The target is a TIGR02301 family protein from Erythrobacteraceae: MRMRATLAALALGAGLANVPAPALAQSAAFLPAEPQDFQCFTLMQQRRTQVANAPSLTAEQRVEILNNLTIISAFYAGRLSHYSSAEAGSQFRAAATLIGNSNRQQLDAFANTCANFYLSVMELLGNTSIQATNPQQRAPQTGAPQQGQR

The starting design is a 69-residue minibinder: MTYEPSPQFKAIEAEMEAMIAADRAKAGGKFSEADKAATGKKVEEILARMSNSRERKILRIFMHFEVLN

The two are predicted to dock like this:
């Protein structure tokens, strides 16, 4: 599933760079985080701990899985970077409580949601970046003959 | 909003879920640590066929977590 509203929220950040305002105000208006982002970060960190302690994984498997969980955790940390530590602390406590009250099936479904959102953003931004920076997809704006894609 | 997995992702996920379920049934419903290691190796062998590296990394997490639990 791809929700344009979520991706549009990511795109709004570029328009605020010229506002002469306190940096905190720019950060706060820049990218409001969903409560689910705190839950996703917390769940990915908990899964890192479980993988780190799993005796049946080879060292190679453990390192690879931990690296991937770290990448997804960093994605969510970036989304949360505009909160103060006090505000984030309150939200992390709420996330830990929700996760602690959830059964395995609920947590597995939620982990899928977290990973699918990560993949959606990476796919959208990857495609958008390639299209925006591919010289063959940019026509000269001076009316020169087309040598790439229009 | 939901990522739309590639056809390869869907096919490999289904194959791995079936393989893990079959191995778990052979183990009497619960993996020993040796069973987890053996099934985890099969997970890595199947993952090696995937061409999309992001999808492979995500499936690696999910399938190993399923084996561990």
């Amino acid at each position: 599933m791809r929700m344009r509203a979520t991706l549009a929220a990511l795109a709004l950040g570029a328009g605020l760079a010229n506002v002469p305002a306190p940096a905190l105000a720019q950060s706060a208006a820049f990218l409001p985080a969903e409560p689910q982002d705190f839950q996703c970060f917390t769940l990915m960190q908990q899964r890192r701990t479980q993988v780190a302690n799993a005796p049946s994984l080879t060292a190679e498997q453990r390192v690879e899985i931990l690296n991937n969980l770290t990448i997804i955790s960093a994605f969510y940390a970036g989304r949360l970077s505009h909160y103060s530590s006090a505000e984030a602390g309150s939200q992390f406590r709420a996330a830990a409580t929700l996760i602690g009250n959830s059964n395995r099936q609920q947590l597995d479904a939620f982990a899928n949601t977290c990973a699918n959102f990560y993949l959606s953003v990476m796919e959208l931004l990857g495609n958008t970046s390639i299209q925006a920076t591919n010289p063959q997809q940019r026509a000269p704006q001076t009316g020169a003959p087309q040598q790439g894609q229009r | 909003m939901t990522y739309e997995p590639s056809p390869q992702f869907k096919a490999i996920e289904a194959e791995m879920e079936a393989m893990i379920a079959a191995d778990r049934a052979k183990a009497g419903g619960k993996f020993s640590e040796a069973d987890k290691a053996a099934t985890g190796k099969k997970v890595e062998e199947i993952l090696a066929r995937m061409s999309n590296s992001r999808e492979r990394k995500i499936l690696r997490i999910f399938m190993h977590f399923e084996v561990l639990n």

The site is mostly helical. Hydrophobic target residues, including Ile65, Leu69, Ala115 and Leu119, lie among polar and charged ones such as Gln50, Glu64, Asp108 and Asn112. The binder's third helix makes most of the contact, helped by its second helix and N-terminal loop. All structures and binding effects here, however plausible, are computed rather than measured.

## Round 1: Gly40 and Lys57

There is reason to expect that glutamate in place of Gly40, with arginine in place of Lys57, makes binding weaker. Originally, Gly40 in the second helix grazes target Gln61, and Lys57 in the third rests on target Asn68. The variant cannot be placed confidently, so the cause is unclear.

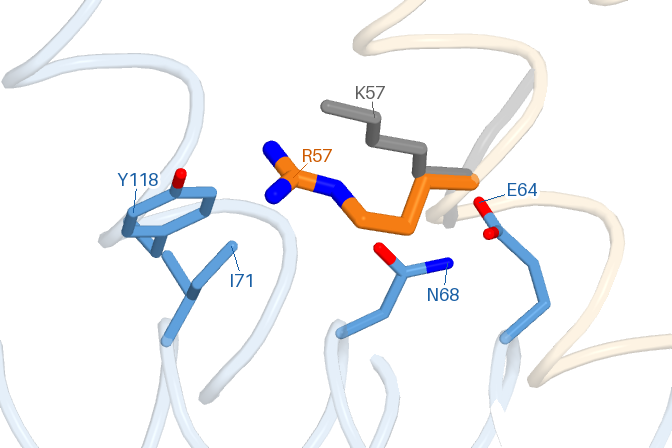
Arginine (orange) in place of Lys57 (gray), overlaid on the earlier pose near target Glu64 and Asn68 (blue). In every panel, a dashed line is a polar contact in that particular model; the text counts only contacts that most of the models share.

## Round 2: Tyr3 and Arg54

Think of asparagine in place of Tyr3, with lysine in place of Arg54, as a predicted downgrade to binding. Tyr3 in the loop and Arg54 in the third helix both lean on target Leu119. No reliable pose emerges, but small, polar asparagine may cover that leucine poorly.

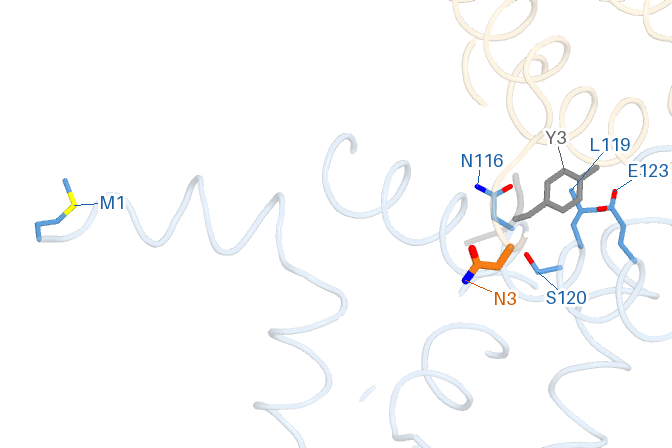
Asparagine in place of Tyr3, with target Leu119 and Ser120.

## Round 3: Tyr3 and Lys41

Introducing valine in place of both Tyr3 and Lys41 is predicted to lower binding. Lys41 only brushes target Gln61, so losing the ring against target Leu119 and Ser120 seems the likelier cause, though the new pose is uncertain.

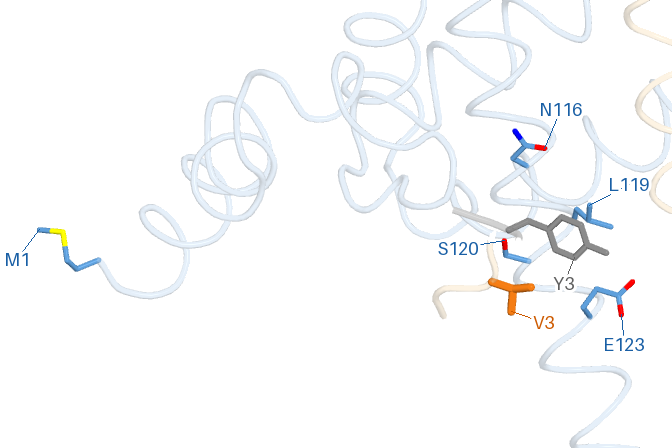
Valine in place of Tyr3, with target Leu119 and Ser120.

## Round 4: Ala37 and Asn69

What is modeled here is glutamate in place of Ala37 with leucine in place of Asn69, and it appears to impair binding. Position 37 loses its faint touch on target Ser56, and terminal residue 69 leaves target Arg104 to skim Ala54 and Ser56. The binder shifts, moving its Tyr3 from target Leu119 and Ser120 to Asn112 and Thr113.

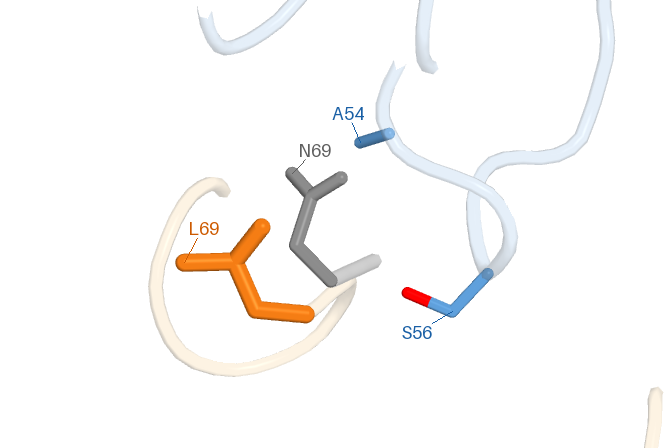
Leucine in place of Asn69 near target Ala54 and Ser56, with the old binder overlaid on the new pose.

## Round 5: Ile58 and Phe62

There is reason to expect that alanine in place of Ile58, with tryptophan in place of Phe62, makes binding much weaker. Both original side chains reach from the third helix to target Ala115. Alanine may leave a hollow and tryptophan may crowd the surface, but no dependable pose confirms either.

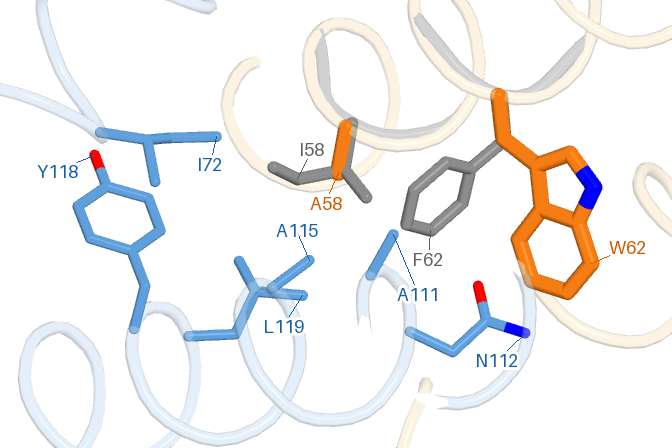
Alanine and tryptophan in place of Ile58 and Phe62, overlaid on the earlier pose near target Ala111, Ala115 and Leu119.

## Round 6: Asp23 and Ile58

Think of phenylalanine in place of Asp23, with valine in place of Ile58, as roughly neutral for predicted binding. Position 23, in the first helix, makes no lasting contact. Val58 keeps target Leu119 and trades Ala115 for Tyr118, suggesting that a smaller branched hydrophobe suffices. The starting design remains the current lead.

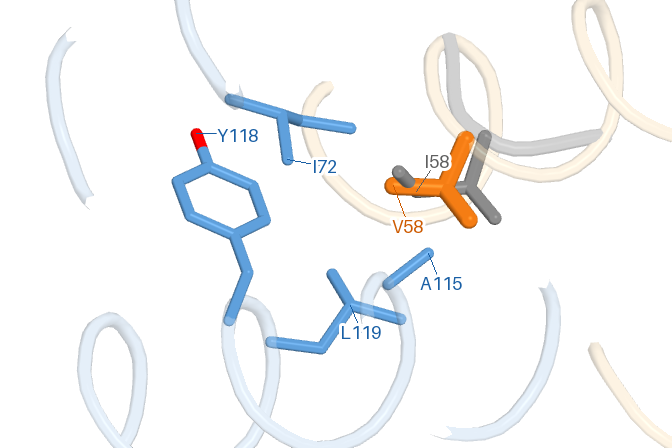
Valine in place of Ile58, with target Ala115, Tyr118 and Leu119.

## Round 7: Tyr3 and Ile58

Introducing phenylalanine in place of Tyr3 and tyrosine in place of Ile58 is expected to lower binding. Without a trustworthy pose, either the missing hydroxyl at position 3 or a bulky ring against target Ala115 and Leu119 could be responsible.

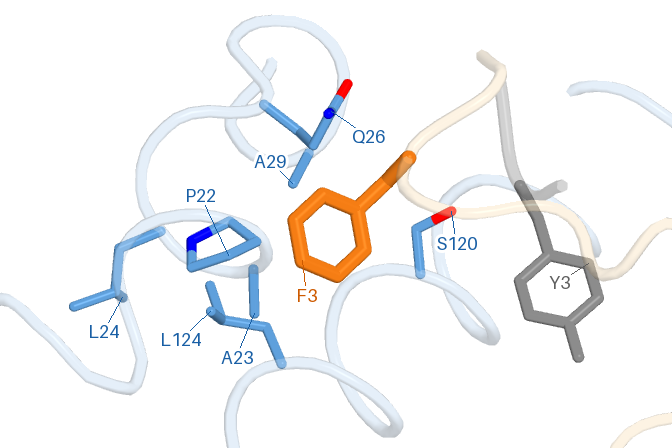
Phenylalanine in place of Tyr3, with target Leu24, Ser120 and Leu124.

## Round 8: Arg54 and Phe65

Modeled here is glycine in place of Arg54 with isoleucine in place of Phe65, which appears to enhance binding. Position 54 gives up target Met122 and nearly leaves Leu119. Binder residue 65 keeps target Arg47 and exchanges Gln50 for Val51, plausibly a better partner for a hydrophobe. Neither change is tested alone, and both enter the current lead.

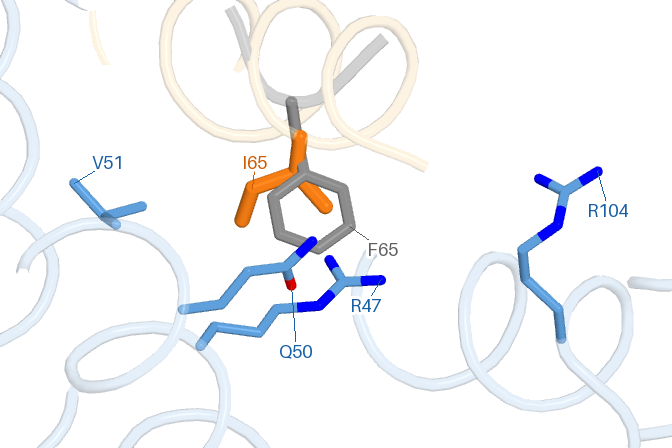
Isoleucine in place of Phe65, with target Arg47, Gln50 and Val51.

## Round 9: Arg60 and Asn69

There is reason to expect that lysine in place of Arg60, with tyrosine in place of Asn69, makes binding weaker. Lysine preserves the salt bridge to target Glu64. Tyrosine still meets target Arg104 but lacks asparagine's hydrogen bond to target Gln50, which may explain the decline.

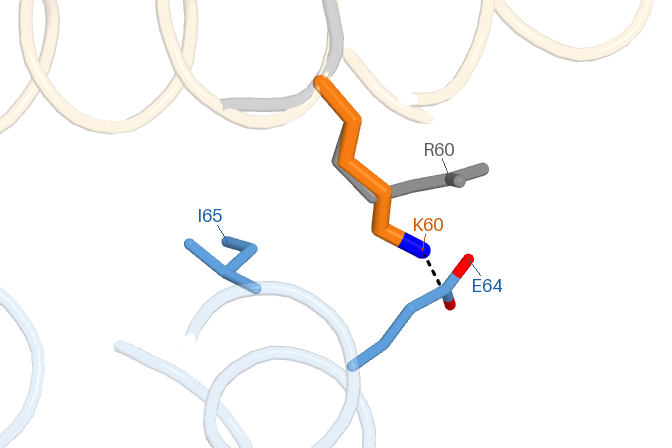
Lysine in place of Arg60, with target Glu64 and Ile65.

## Round 10: Ile61 and His64

Think of arginine in place of Ile61, with asparagine in place of His64, as a large predicted downgrade. In the current lead, Ile61 sits against target Ile65, Asn68 and Leu69, and His64 against target Leu57 and Ile65. The variant finds no convincing pose, perhaps because it pushes a charge into this mostly hydrophobic patch.

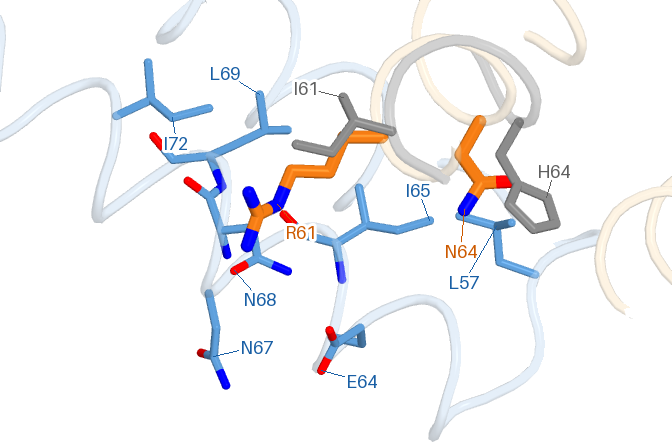
Arginine and asparagine in place of Ile61 and His64, overlaid on the earlier pose near target Leu57, Ile65 and Leu69.

## Round 11: Gly54 and Glu66

Introducing alanine in place of Gly54 and lysine in place of Glu66 is predicted to raise binding. Glu66 holds a negative charge near target Asp108, whereas lysine forms a salt bridge, probably turning repulsion into attraction. Alanine, like glycine, only grazes target Leu119 but may steady the helix. Both changes carry forward.

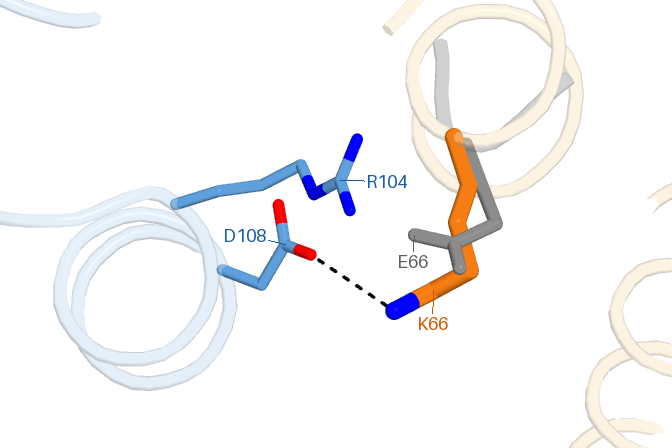
Lysine in place of Glu66, with target Arg104 and Asp108.

## Round 12: Lys57 and Ile65

What is modeled here is arginine in place of Lys57 with tyrosine in place of the binder's Ile65, and it appears to impair binding. Arginine keeps the contact with target Asn68. Tyrosine gains a hydrogen bond to target Gln50 while binder Asn69 loses its own, so the two may compete.

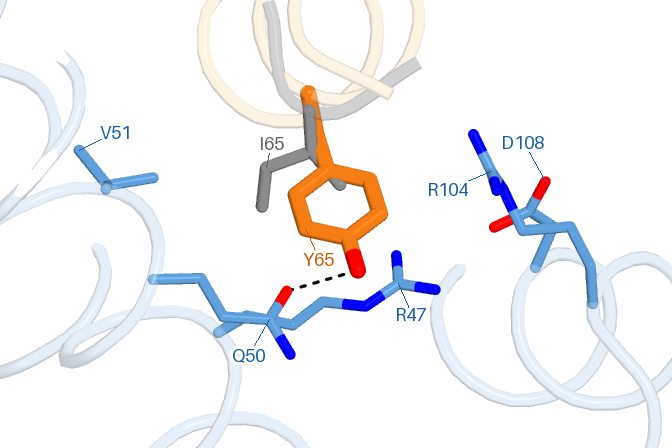
Tyrosine in place of Ile65, with target Arg47, Gln50 and Val51.

## Round 13: Pro5 and Ser51

There is reason to expect that tyrosine in place of Pro5, with lysine in place of Ser51, makes binding much stronger. Proline scarcely reaches target Asn116, while tyrosine lies against it and hydrogen-bonds to target Asn112. The backbone hydrogen bond of binder Tyr3 also moves from target Ser120 to Asn116. Loop position 51 has no steady contact either way, so tyrosine is the likelier contributor. Both join the current lead.

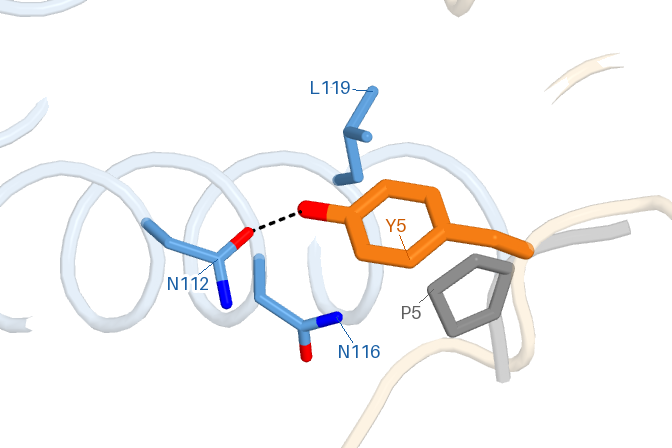
Tyrosine in place of Pro5, with target Asn112, Asn116 and Leu119.

## Round 14: Ser53 and Phe62

Think of valine in place of Ser53, with histidine in place of Phe62, as a steep downgrade to predicted binding. Ser53 makes no consistent contact, whereas Phe62 covers target Ala111, Asn112 and Ala115. A more polar ring may suit those alanines badly, although the pose is unresolved and valine could also disturb the helix.

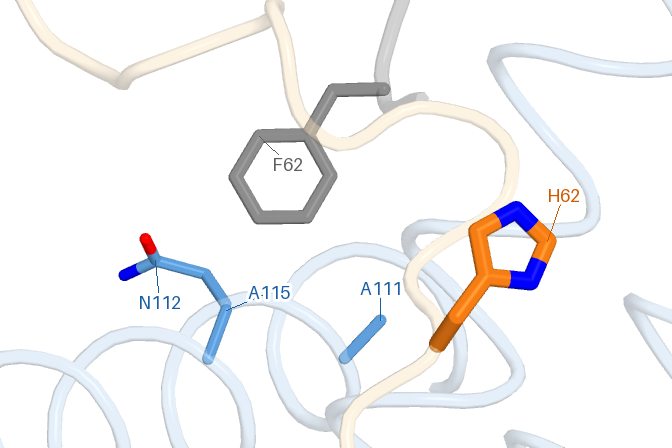
Histidine in place of Phe62, overlaid on the earlier pose near target Ala111, Asn112 and Ala115.

## Round 15: Glu33 and Arg60

Introducing methionine in place of Glu33 and histidine in place of Arg60 is expected to leave binding about the same. Methionine keeps target Pro55 and adds Ser56. Histidine retains the packing but loses the salt bridge to target Glu64, which binder Arg56 takes up, perhaps compensating. Neither change is kept.

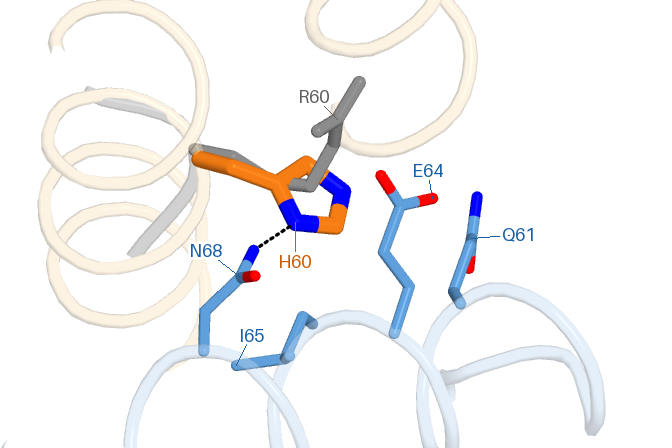
Histidine in place of Arg60, with target Glu64 and Ile65.

## Round 16: Ala54 and Arg60

The model here has aspartate in place of Ala54 and glutamine in place of Arg60, and binding appears essentially unaffected. Position 54 still only skims target Leu119. Glutamine stays on target Ile65 and replaces the salt bridge to Glu64 with a hydrogen bond, apparently an adequate substitute. The current lead stands.

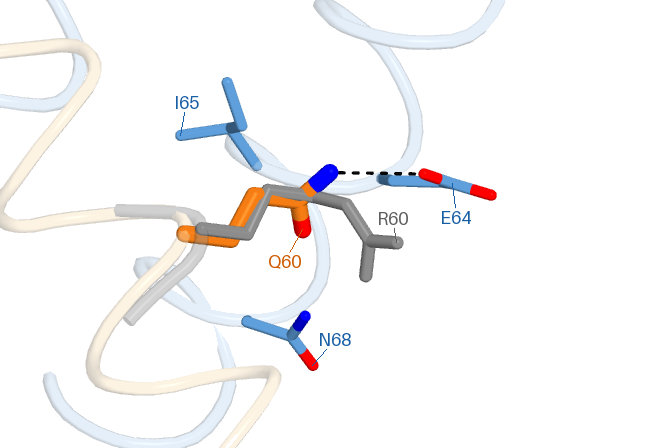
Glutamine in place of Arg60, with target Glu64 and Ile65.

## Round 17: Arg60 and His64

There is reason to expect that glutamine in place of Arg60, with leucine in place of His64, makes binding neither stronger nor weaker. Glutamine again hydrogen-bonds to target Glu64. Leucine loses target Leu57 but keeps Gln61 and Ile65, suggesting that nonpolar packing is enough here. Neither is adopted.

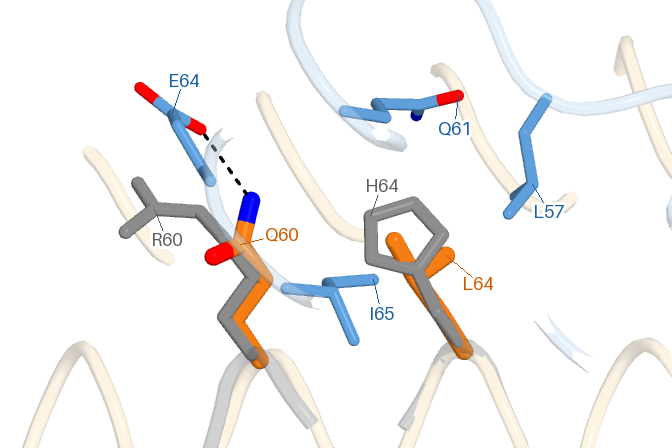
Glutamine and leucine in place of Arg60 and His64, with target Gln61, Glu64 and Ile65.

## Round 18: His64 and Ile65

Think of tyrosine in place of His64, with phenylalanine in place of the binder's Ile65, as a predicted downgrade. Tyrosine adds a hydrogen bond to target Gln61, which binder Glu44 stops touching. Phenylalanine reaches beyond target Arg47 to Gln50, Val51 and Leu69. These broader contacts do not explain the result.

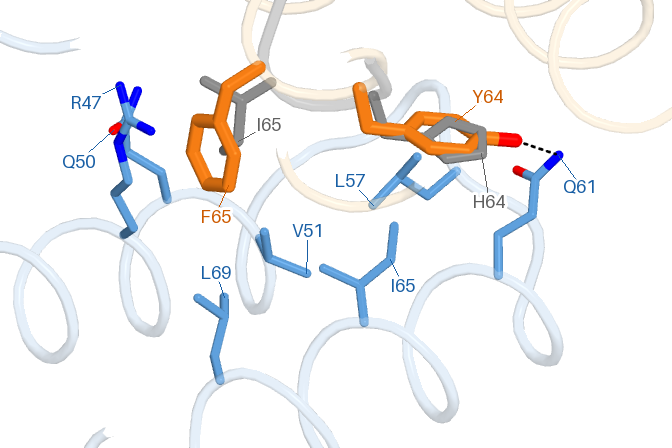
Tyrosine and phenylalanine in place of His64 and Ile65, with target Arg47, Gln50 and Gln61.

## The overall picture

The best design comes from round 13 and is predicted to bind far better than the start. It carries Tyr5, Lys51, Ala54, Ile65 and Lys66: MTYEYSPQFKAIEAEMEAMIAADRAKAGGKFSEADKAATGKKVEEILARMKNSAERKILRIFMHIKVLN

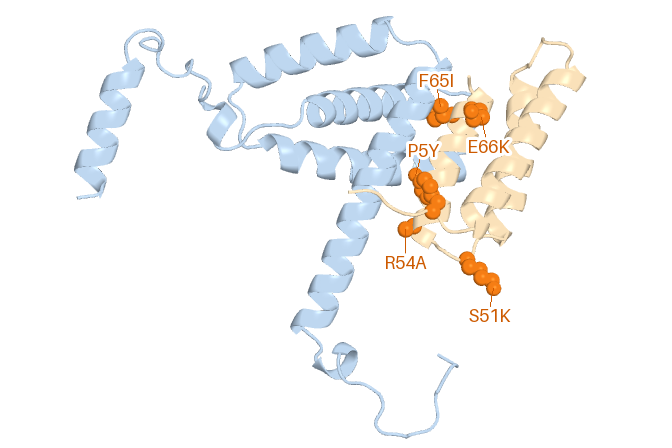
The final complex, with the target pale blue, the binder pale orange and side chains that differ from the start as orange spheres.

Because every change comes paired with another, preferences at single positions are inferences. The predictions favor a hydrophobic face on the binder's third helix: isoleucine or valine at 58 against target Leu119, isoleucine at 61 against target Leu69, phenylalanine at 62 over target Ala111 and Ala115, and isoleucine at 65 beside target Arg47. Around it, they favor tyrosines at 3 and 5 along the target helix bearing Asn112 and Asn116, lysine at 66 opposite target Asp108, and asparagine at 69 for target Gln50.

Binder position 60 appears to tolerate glutamine or histidine, position 64 leucine, and position 54 aspartate. The predictions disfavor charged or more polar residues on the hydrophobic face, aromatic rings at 58 or 65, an acid facing target Asp108, and replacement of binder Tyr3, Phe62 or Asn69.